# Side-chain replacements in a minibinder against a Penicillium protein

The target was the ribosomal protein/NADH dehydrogenase domain-containing protein from Penicillium, possibly a single domain of it.

Target sequence: MSGKYVFTQGLKELRFLFCQTSEASAATRSFLNRAYPTMKKHNPNTPIMMREAAGTQPRVFARYALGKEKQEALSGLTDAQIEDRITQLVKQSS

Starting minibinder: HSKEEEEEEKRELEEILYEFYRRYEELWDIFFKHRDDEKLWKRWYKIQDKYFERLFKEKNIKERVKIRKELVEELEKLFREEGVIDEEEQ

Predicted starting complex, target first:
């Protein structure tokens, strides 16, 4: 079941960058529409930031302890593929 | 024609949305520079959560424009109250 949005303790913030209207960001908007409420409910102390920018390609950024950051391109991924990438990104302990 | 009027109205609404998108981007960049300020961060997040949950559900472009305007206005008010932005008329 895809409802496992419990973030690792080391994740300081999760940030989504996407365009509000473009087809390139449509899957990202779809994922956020269905998953954001659950992610927030399960992780009330971890900010999930929404940066909308016109014409931008979708990306996700994860900031961990000690200034470590990772980012992943979401262009071309389906809603389900985005979920898989987010699931891996937020469950990494390191 | 009715179709032509609908296309022109849509174009005007998109121009308005673009203006709010640009302003949001500016405010977000300012917020990001101050994100270690916990008081500011919590207030921003509360506004973000309120408006994005509405935007995820709203499909009507006129209503989305209204919601987006309110979001920008609330973020600007937050920043003025917290002293993050000043009047830049000079």
């Amino acid at each position: 079941m895809s409802g496992k949005y419990v973030f690792t303790q080391g994740l300081k913030e999760l940030r989504f960058l996407f365009c509000q209207t473009s087809e390139a960001s449509a899957a990202t908007r779809s994922f956020l529409n269905r998953a954001y409420p659950t992610m927030k409910k399960h992780n009330p102390n971890t900010p999930i930031m929404m940066r909308e920018a016109a014409g931008t390609q979708p990306r996700v950024f994860a900031r961990y302890a000690l200034g470590k950051e990772k980012q992943e391109a979401l262009s071309g991924l389906t809603d389900a593929q985005i979920e898989d990438r987010i699931t891996q990104l937020v469950k990494q302990s390191s | 024609h009715s179709k032509e009027e609908e296309e022109e109205e849509k174009r005007e609404l998109e121009e308005i949305l673009y203006e709010f998108y640009r302003r949001y981007e500016e405010l977000w960049d300012i917020f990001f520079k101050h994100r270690d300020d916990e008081k500011l961060w919590k207030r921003w997040y509360k506004i973000q959560d309120k408006y994005f949950e509405r935007l995820f559900k709203e499909k009507n472009i006129k209503e989305r424009v209204k919601i987006r305007k309110e979001l920008v206005e609330e973020l600007e008010k937050l920043f003025r109250e917290e002293g993050v932005i000043d009047e830049e008329e000079q």

All structures described here, and all gains, losses and neutral effects, were estimated by computation rather than measured.

## 1. F32V

Under F32V, predicted affinity for the target fell below that of the starting design, which served as the first reference. Phe32, on binder helix 1, had rested against the target's Arg15. The variant could not be placed reliably on the target, but valine plausibly lost that contact while offering arginine nothing in exchange. Phe32 was retained.

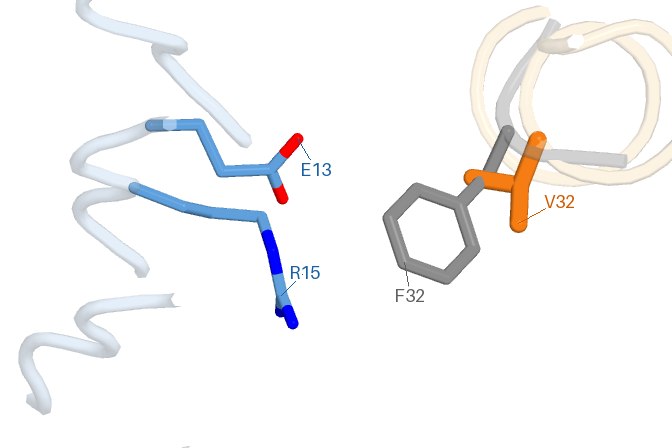
F32V overlaid on the reference pose, with the old side chain in gray, the new one in orange, and target Glu13 and Arg15 in blue. Throughout, dashed lines are the polar contacts of just the one model drawn; a bond that most other predictions lack is treated as absent in the text.

## 2. D49I

For the D49I variant, binding was expected to be weaker than that of the reference. Asp49, on binder helix 2, had formed a hydrogen bond with target Tyr36 and a salt bridge with target Lys40. No dependable pose emerged, although a bulky, branched hydrocarbon may fit poorly beside these polar groups. The replacement was dropped.

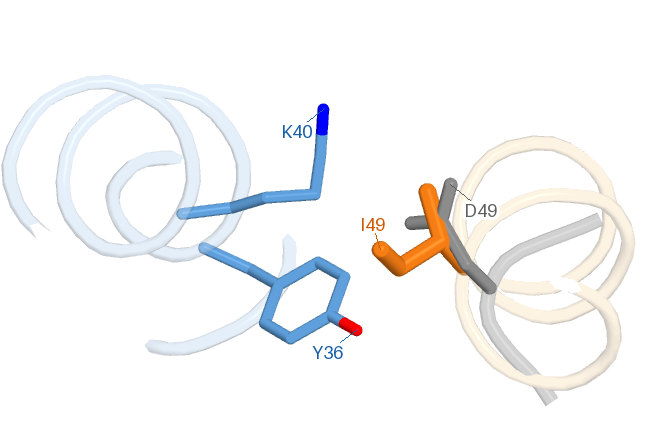
D49I beside target Tyr36 and Lys40.

## 3. R35Y/F52I/F56H

When R35Y/F52I/F56H was introduced, the modelled complex was far weaker. The binder's loop residue Arg35 had paired with target Glu13, while on helix 2, Phe52 had touched target Met50 and Phe56 had covered target Leu32, Asn33 and Tyr36. Losing hydrophobic surface may have mattered, but the pose was uncertain and the three effects could not be separated. None was kept.

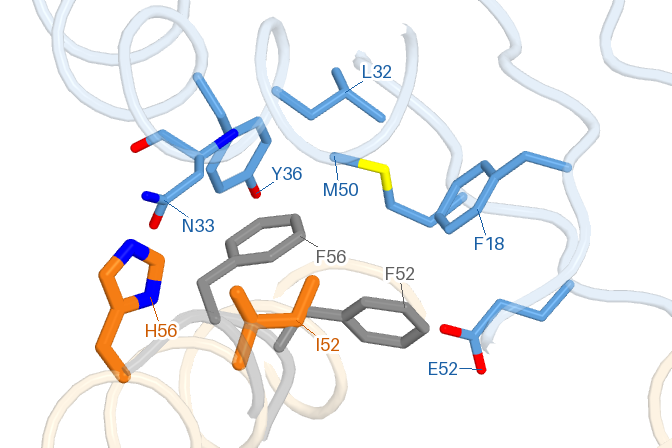
F52I and F56H overlaid on the reference pose, near target Phe18, Leu32, Tyr36 and Met50.

## 4. F56E

The computed consequence of F56E was a loss in binding, so the reference stood. The variant had no trustworthy pose. A likely explanation is that glutamate put a charge, which is costly to remove from water, where the binder's phenyl ring had lain against Leu32, Asn33 and Tyr36 of a target helix.

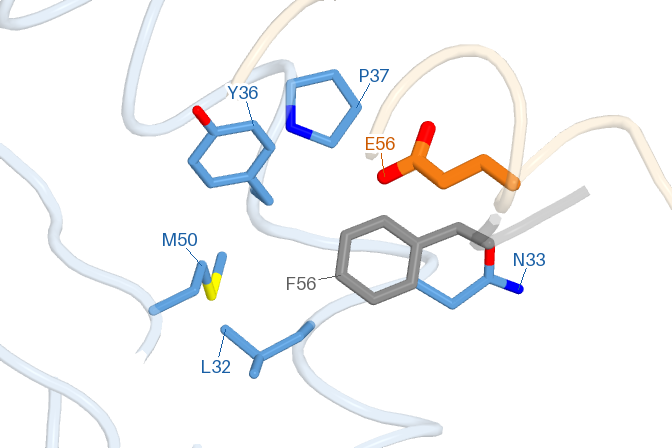
F56E overlaid on the reference pose, near target Leu32, Asn33, Tyr36 and Met50.

## 5. W28E

W28E made predicted binding weaker and was not adopted. Trp28, on binder helix 1, had lain against target Arg15 and Arg51. Glutamate could in principle pair with either, but it lacks the broad indole face on which arginine side chains can rest. This remained an inference, because the variant's placement was unresolved.

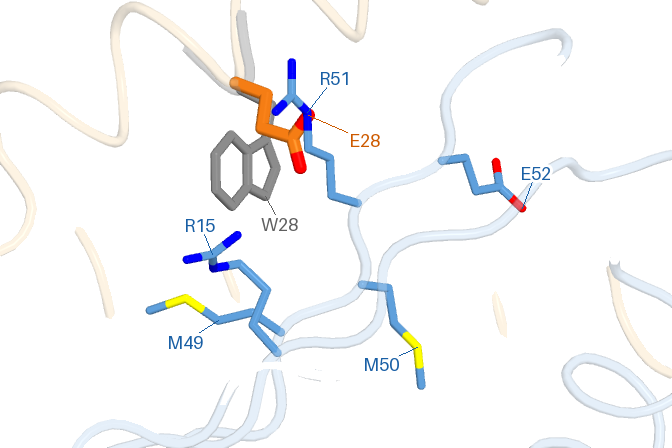
W28E overlaid on the reference pose, near target Arg15, Met49, Met50 and Arg51.

## 6. F32D

Under F32D, predicted affinity rose sharply, and the variant became the reference. Where phenylalanine had simply touched target Arg15, aspartate formed salt bridges with both Arg15 and Arg51. Since valine had fared poorly here, the benefit probably came from complementary charge rather than smaller size. Elsewhere, binder Tyr21 shifted from target Gln20 to Glu52 and Ala53, and binder Glu25 lost its contacts with target Ala53 and Ala54.

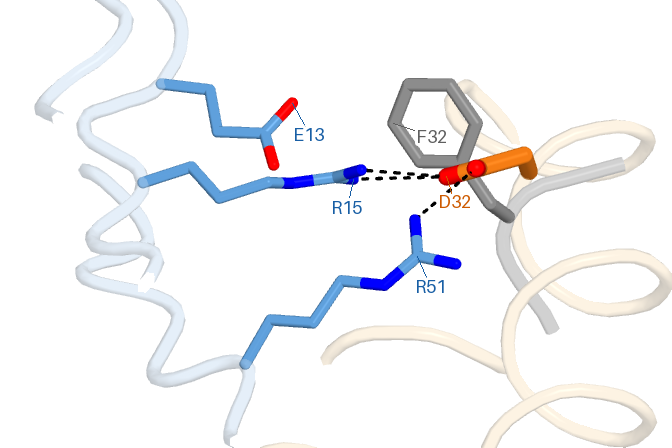
F32D beside target Glu13, Arg15 and Arg51.

## 7. E25H

For the E25H variant, binding was expected to be stronger than that of the reference. Glu25, on binder helix 1, had been forming a salt bridge with target Arg51. Histidine hydrogen-bonded to the same arginine and laid its ring against both it and target Ala53. The added packing apparently outweighed the lost ion pair, and E25H was carried forward with F32D.

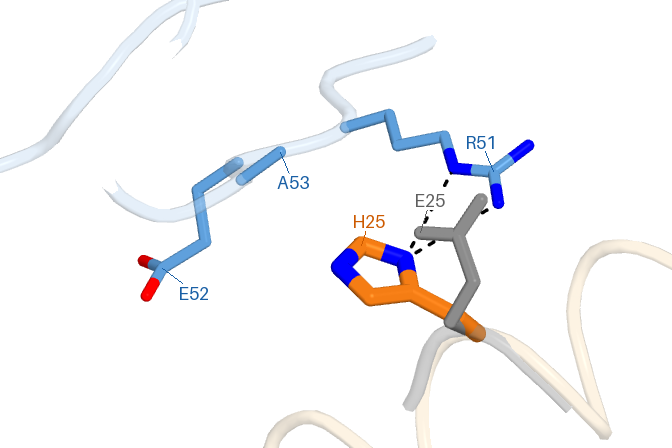
E25H beside target Arg51, Glu52 and Ala53.

## 8. E4K/Y21V/F56L

When E4K/Y21V/F56L was introduced, the modelled complex was much weaker, and the set was discarded. Binder position 4 had no persistent target contact in either form. Tyr21 had hydrogen-bonded to target Glu52 and lain along Glu52 to Ala54, whereas valine only grazed target Gln20 and Glu52. Binder Leu56 still met target Leu32 and Asn33 but no longer reached Met50. Either shortened side chain could have contributed.

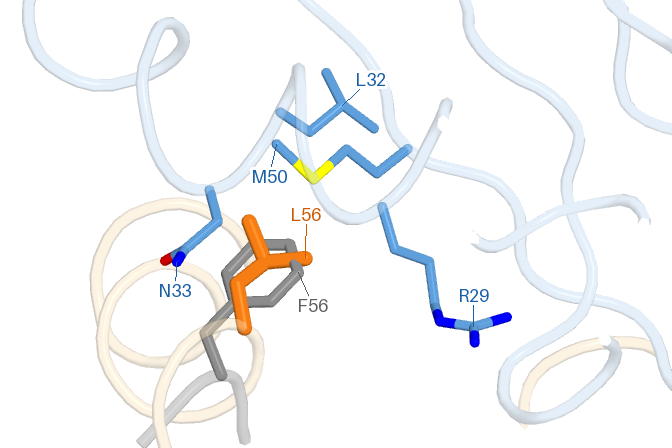
F56L beside target Arg29, Leu32, Asn33 and Met50.

## 9. Y21V/H25D/F52W

The computed consequence of Y21V/H25D/F52W was a gain in binding, and all three replacements entered the reference. Binder Val21 gave up tyrosine's hydrogen bond but this time sat against target Gln20, Glu52 and Ala53. Asp25 restored a salt bridge to target Arg51 while still touching Ala53. Trp52 kept phenylalanine's contacts with target Phe18 and Met50 and extended to Glu52.

Binder Leu17, Tyr18 and Tyr24 also gained packing, while Phe31 lost its contact and Arg35 its salt bridges. Helix 1 may have settled more favorably overall, but no single replacement could be credited.

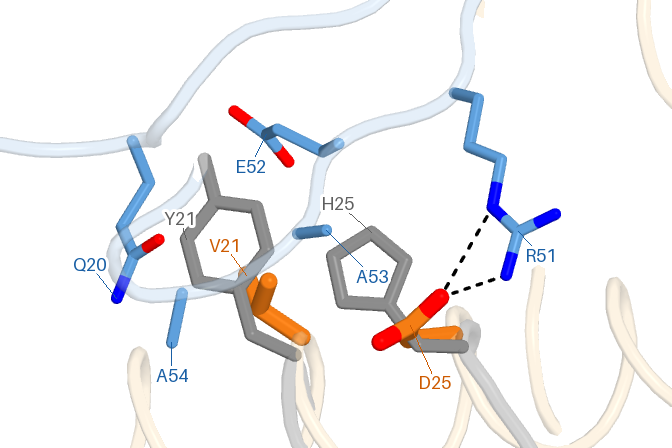
Y21V and H25D near target Gln20, Arg51, Glu52 and Ala53, with the previous binder overlaid on the new pose.

## 10. E8K/R22K/Q48N

E8K/R22K/Q48N made no appreciable difference to predicted binding and was not kept. Binder positions 8 and 22 made no lasting contact with the target before or after. On helix 2, Gln48 had only brushed target Met49 and Met50. Asparagine added a hydrogen bond to the Met50 backbone, which perhaps merely replaced one to water.

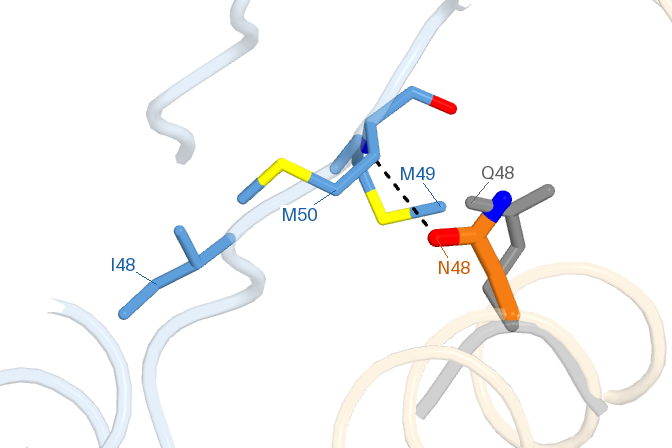
Q48N beside target Ile48, Met49 and Met50.

## 11. Y18W

Under Y18W, predicted affinity dropped steeply, so tyrosine stayed on binder helix 1. Both rings touched target Ala54, and that contact did not explain the result. However, binder Leu17 and Val21 both lost target Gln20, and Val21 also lost Ala53. The larger ring may have unseated this end of the helix, at a cost that new contacts from binder Phe31, Tyr45 and Gln48 did not repay.

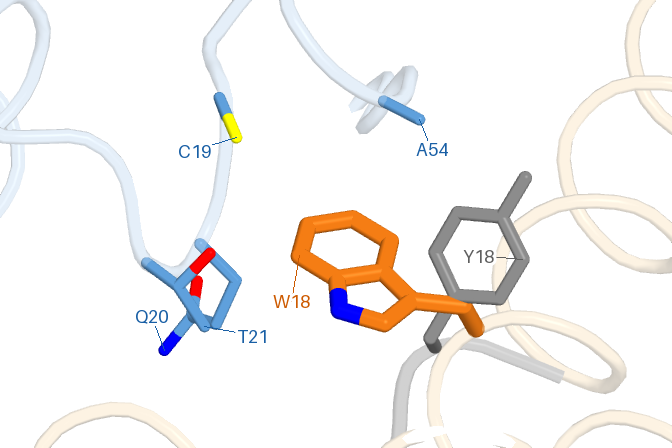
Y18W beside target Cys19, Gln20, Thr21 and Ala54.

## 12. D49A

For the D49A variant, binding was expected to be on par with the reference, which was left unchanged. Alanine gave up the salt bridge to target Lys40 and scarcely reached target Tyr36, so the ion pair appeared dispensable. The earlier D49I penalty may therefore have reflected isoleucine's shape, although it arose in a different background.

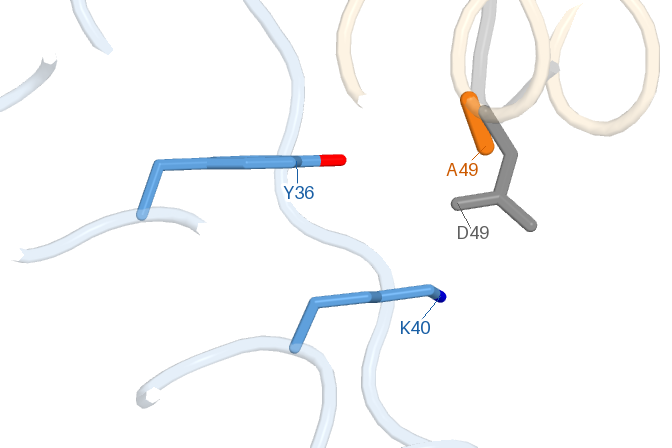
D49A beside target Tyr36 and Lys40.

## 13. Y24N/Y45L/Q48S

When Y24N/Y45L/Q48S was introduced, the modelled complex was about as tight as before. Binder Tyr24 had hydrogen-bonded to the backbone of target Met50 and lain along Met50 to Glu52, but neither Asn24 nor Ser48 engaged the target consistently. Binder Leu45 preserved tyrosine's contacts with target Pro47 and Met49 without its hydrogen bond to Lys40. The contacts did not explain why these losses were tolerated. The reference was retained.

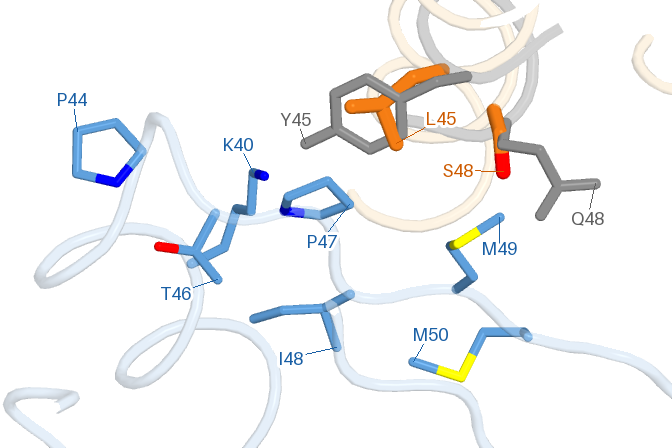
Y45L and Q48S near target Lys40, Pro47, Met49 and Met50.

## 14. E88H

The computed effect of E88H on binding was negligible, and it was not adopted. Neither side chain at this loop position near the binder's C terminus held a contact with the target. A salt bridge reappeared between binder Arg35 and target Glu13, without evident benefit.

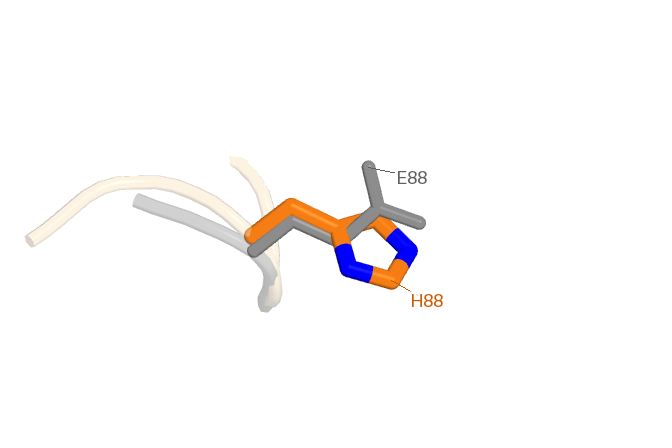
E88H, with no target residue near enough to be shown.

## 15. Q48N

Q48N alone left predicted binding essentially unchanged. This time binder Asn48 leaned on target Met49 instead of bonding to the backbone, while binder Trp41 lost its contact with that methionine. One contact seemed to have been traded for another, and Gln48 remained.

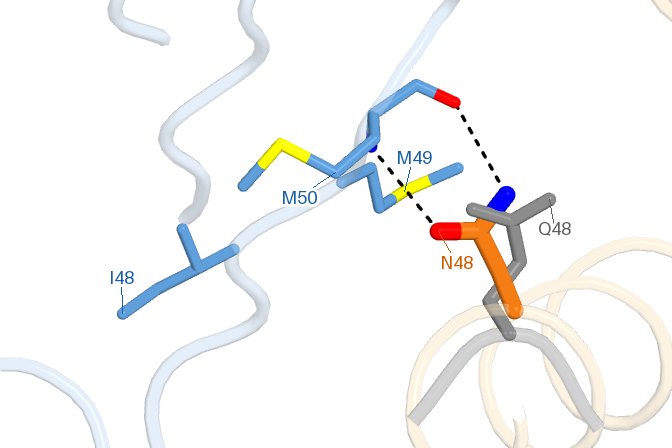
Q48N as a single replacement, beside target Ile48, Met49 and Met50.

## 16. F56L

Under F56L alone, predicted affinity fell sharply, and the replacement was rejected. Leucine retained contact with target Leu32, Asn33 and Met50 but lost Tyr36, and contacts shifted at binder Leu17, Tyr24 and Tyr45. Hydrophobicity was apparently insufficient without the reach and flat face of a phenyl ring. F56L could thus have accounted for much of the loss in variant 8.

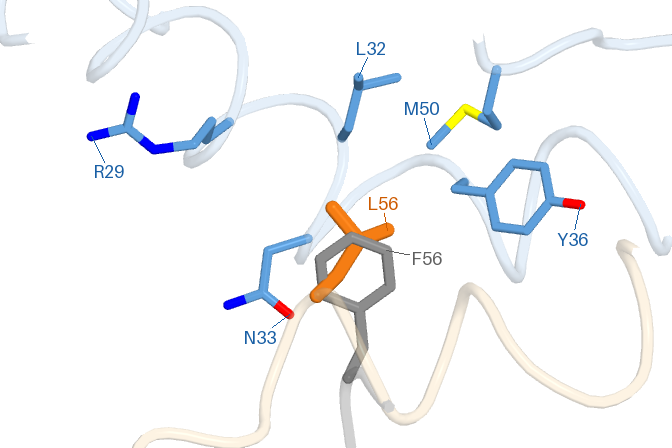
F56L near target Leu32, Asn33, Tyr36 and Met50, with the previous binder overlaid on the new pose.

## 17. Y24W/W44L/W52K

For the Y24W/W44L/W52K variant, binding was expected to be far weaker than that of the reference. Binder Trp24 lost tyrosine's backbone hydrogen bond and only skimmed target Met50 to Glu52, while Leu44 still touched target Met49. Lys52 met target Tyr36 and Met50 but left Phe18 and Glu52. Binder Trp28 also lost its hydrogen bond to the target backbone.

Because the Tyr24 contacts had been expendable in variant 13, placing lysine's charge at a largely hydrophobic site was a plausible cause, though it was never tested alone. None of the three was kept.

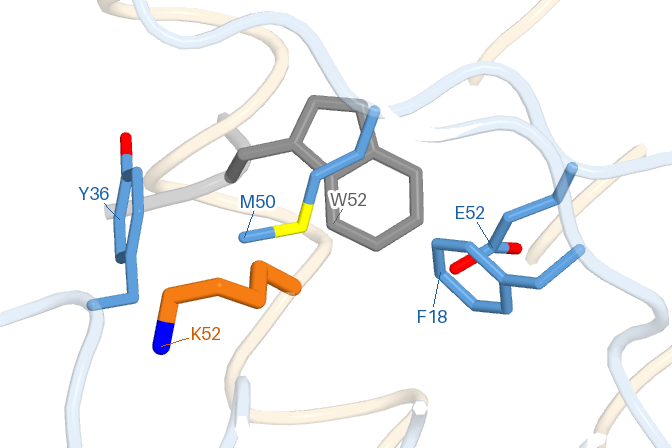
W52K beside target Phe18, Tyr36, Met50 and Glu52.

## 18. L78M

When L78M was introduced, the modelled complex was neither clearly tighter nor weaker, and the reference stood. Position 78, on binder helix 3, made no sustained target contact with either side chain. Binder Phe31, Gln48 and Asp49 picked up contacts, but these brought no discernible advantage.

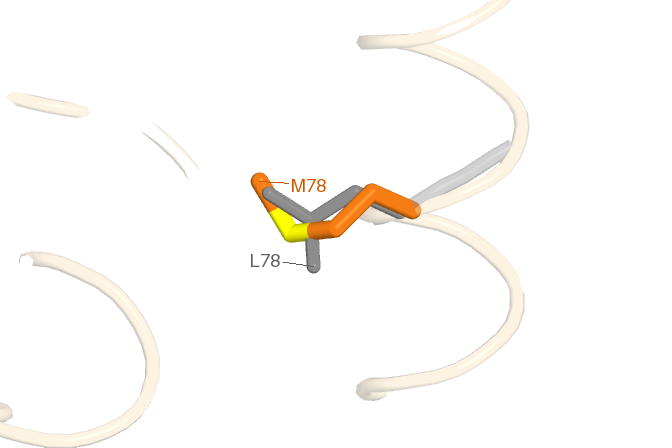
L78M, with no target residue close enough to appear.

## 19. Q48W

The computed consequence of Q48W was a loss in binding. Tryptophan lay against target Tyr36 and Met50, where glutamine had made only glancing contact with Met49 and Met50. However, binder Leu17, Val21 and Tyr24 lost packing against target Gln20, Glu52 and Met50, respectively. Extra bulk on helix 2 may have displaced helix 1, despite new salt bridges from binder Arg35 and Asp36. Glutamine was retained.

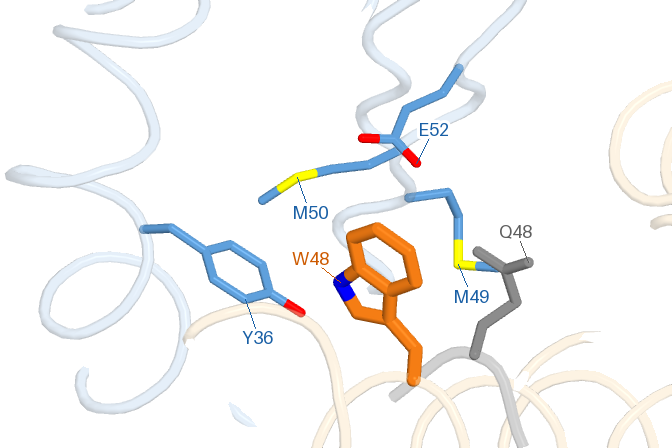
Q48W beside target Tyr36, Met49, Met50 and Glu52.

## The resulting design and the target's preferences

The best design overall was variant 9. It differed from the starting minibinder by Y21V/E25D/F32D/F52W and was predicted to bind far better, with a confidently modelled interface.

Final sequence: HSKEEEEEEKRELEEILYEFVRRYDELWDIFDKHRDDEKLWKRWYKIQDKYWERLFKEKNIKERVKIRKELVEELEKLFREEGVIDEEEQ

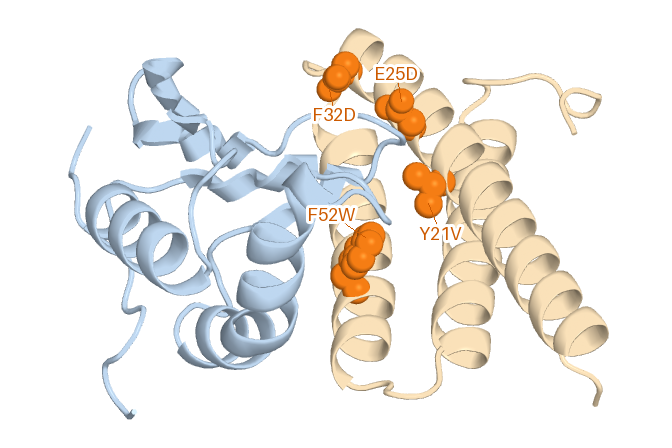
The whole final complex, with the target in pale blue, the binder in pale orange and side chains that differ from the start as orange spheres.

The predictions favored an aromatic center laid across the target strand containing Met49 to Glu52. Binder Trp28 covered target Arg15, Met49 and Arg51 and hydrogen-bonded to the Met50 backbone. Binder Phe56 joined target Met50 to the helix bearing Leu32, Asn33 and Tyr36, and neither leucine nor glutamate could stand in for it. An aromatic residue also appeared preferable at binder position 52, beside target Phe18, although that evidence came only from combined replacements.

Next to this center, the predictions favored acidic side chains facing the target's arginines. Aspartate at binder position 32 gave the clearest single gain, and in the final model it joined Asp25 and Asp29 around target Arg51. At position 25, the improved designs carried histidine or aspartate, each engaging both Arg51 and Ala53 of the target.

The predictions disfavored tryptophan at binder positions 18 and 48, where it accompanied a loss of helix 1 contacts near target Gln20. They also disfavored valine at 32, isoleucine at 49 and negative charge in place of the rings at 28 and 56. Small side chains at 48 and 49 were tolerated, as were the replacements away from the interface at 78 and 88, but none improved predicted binding.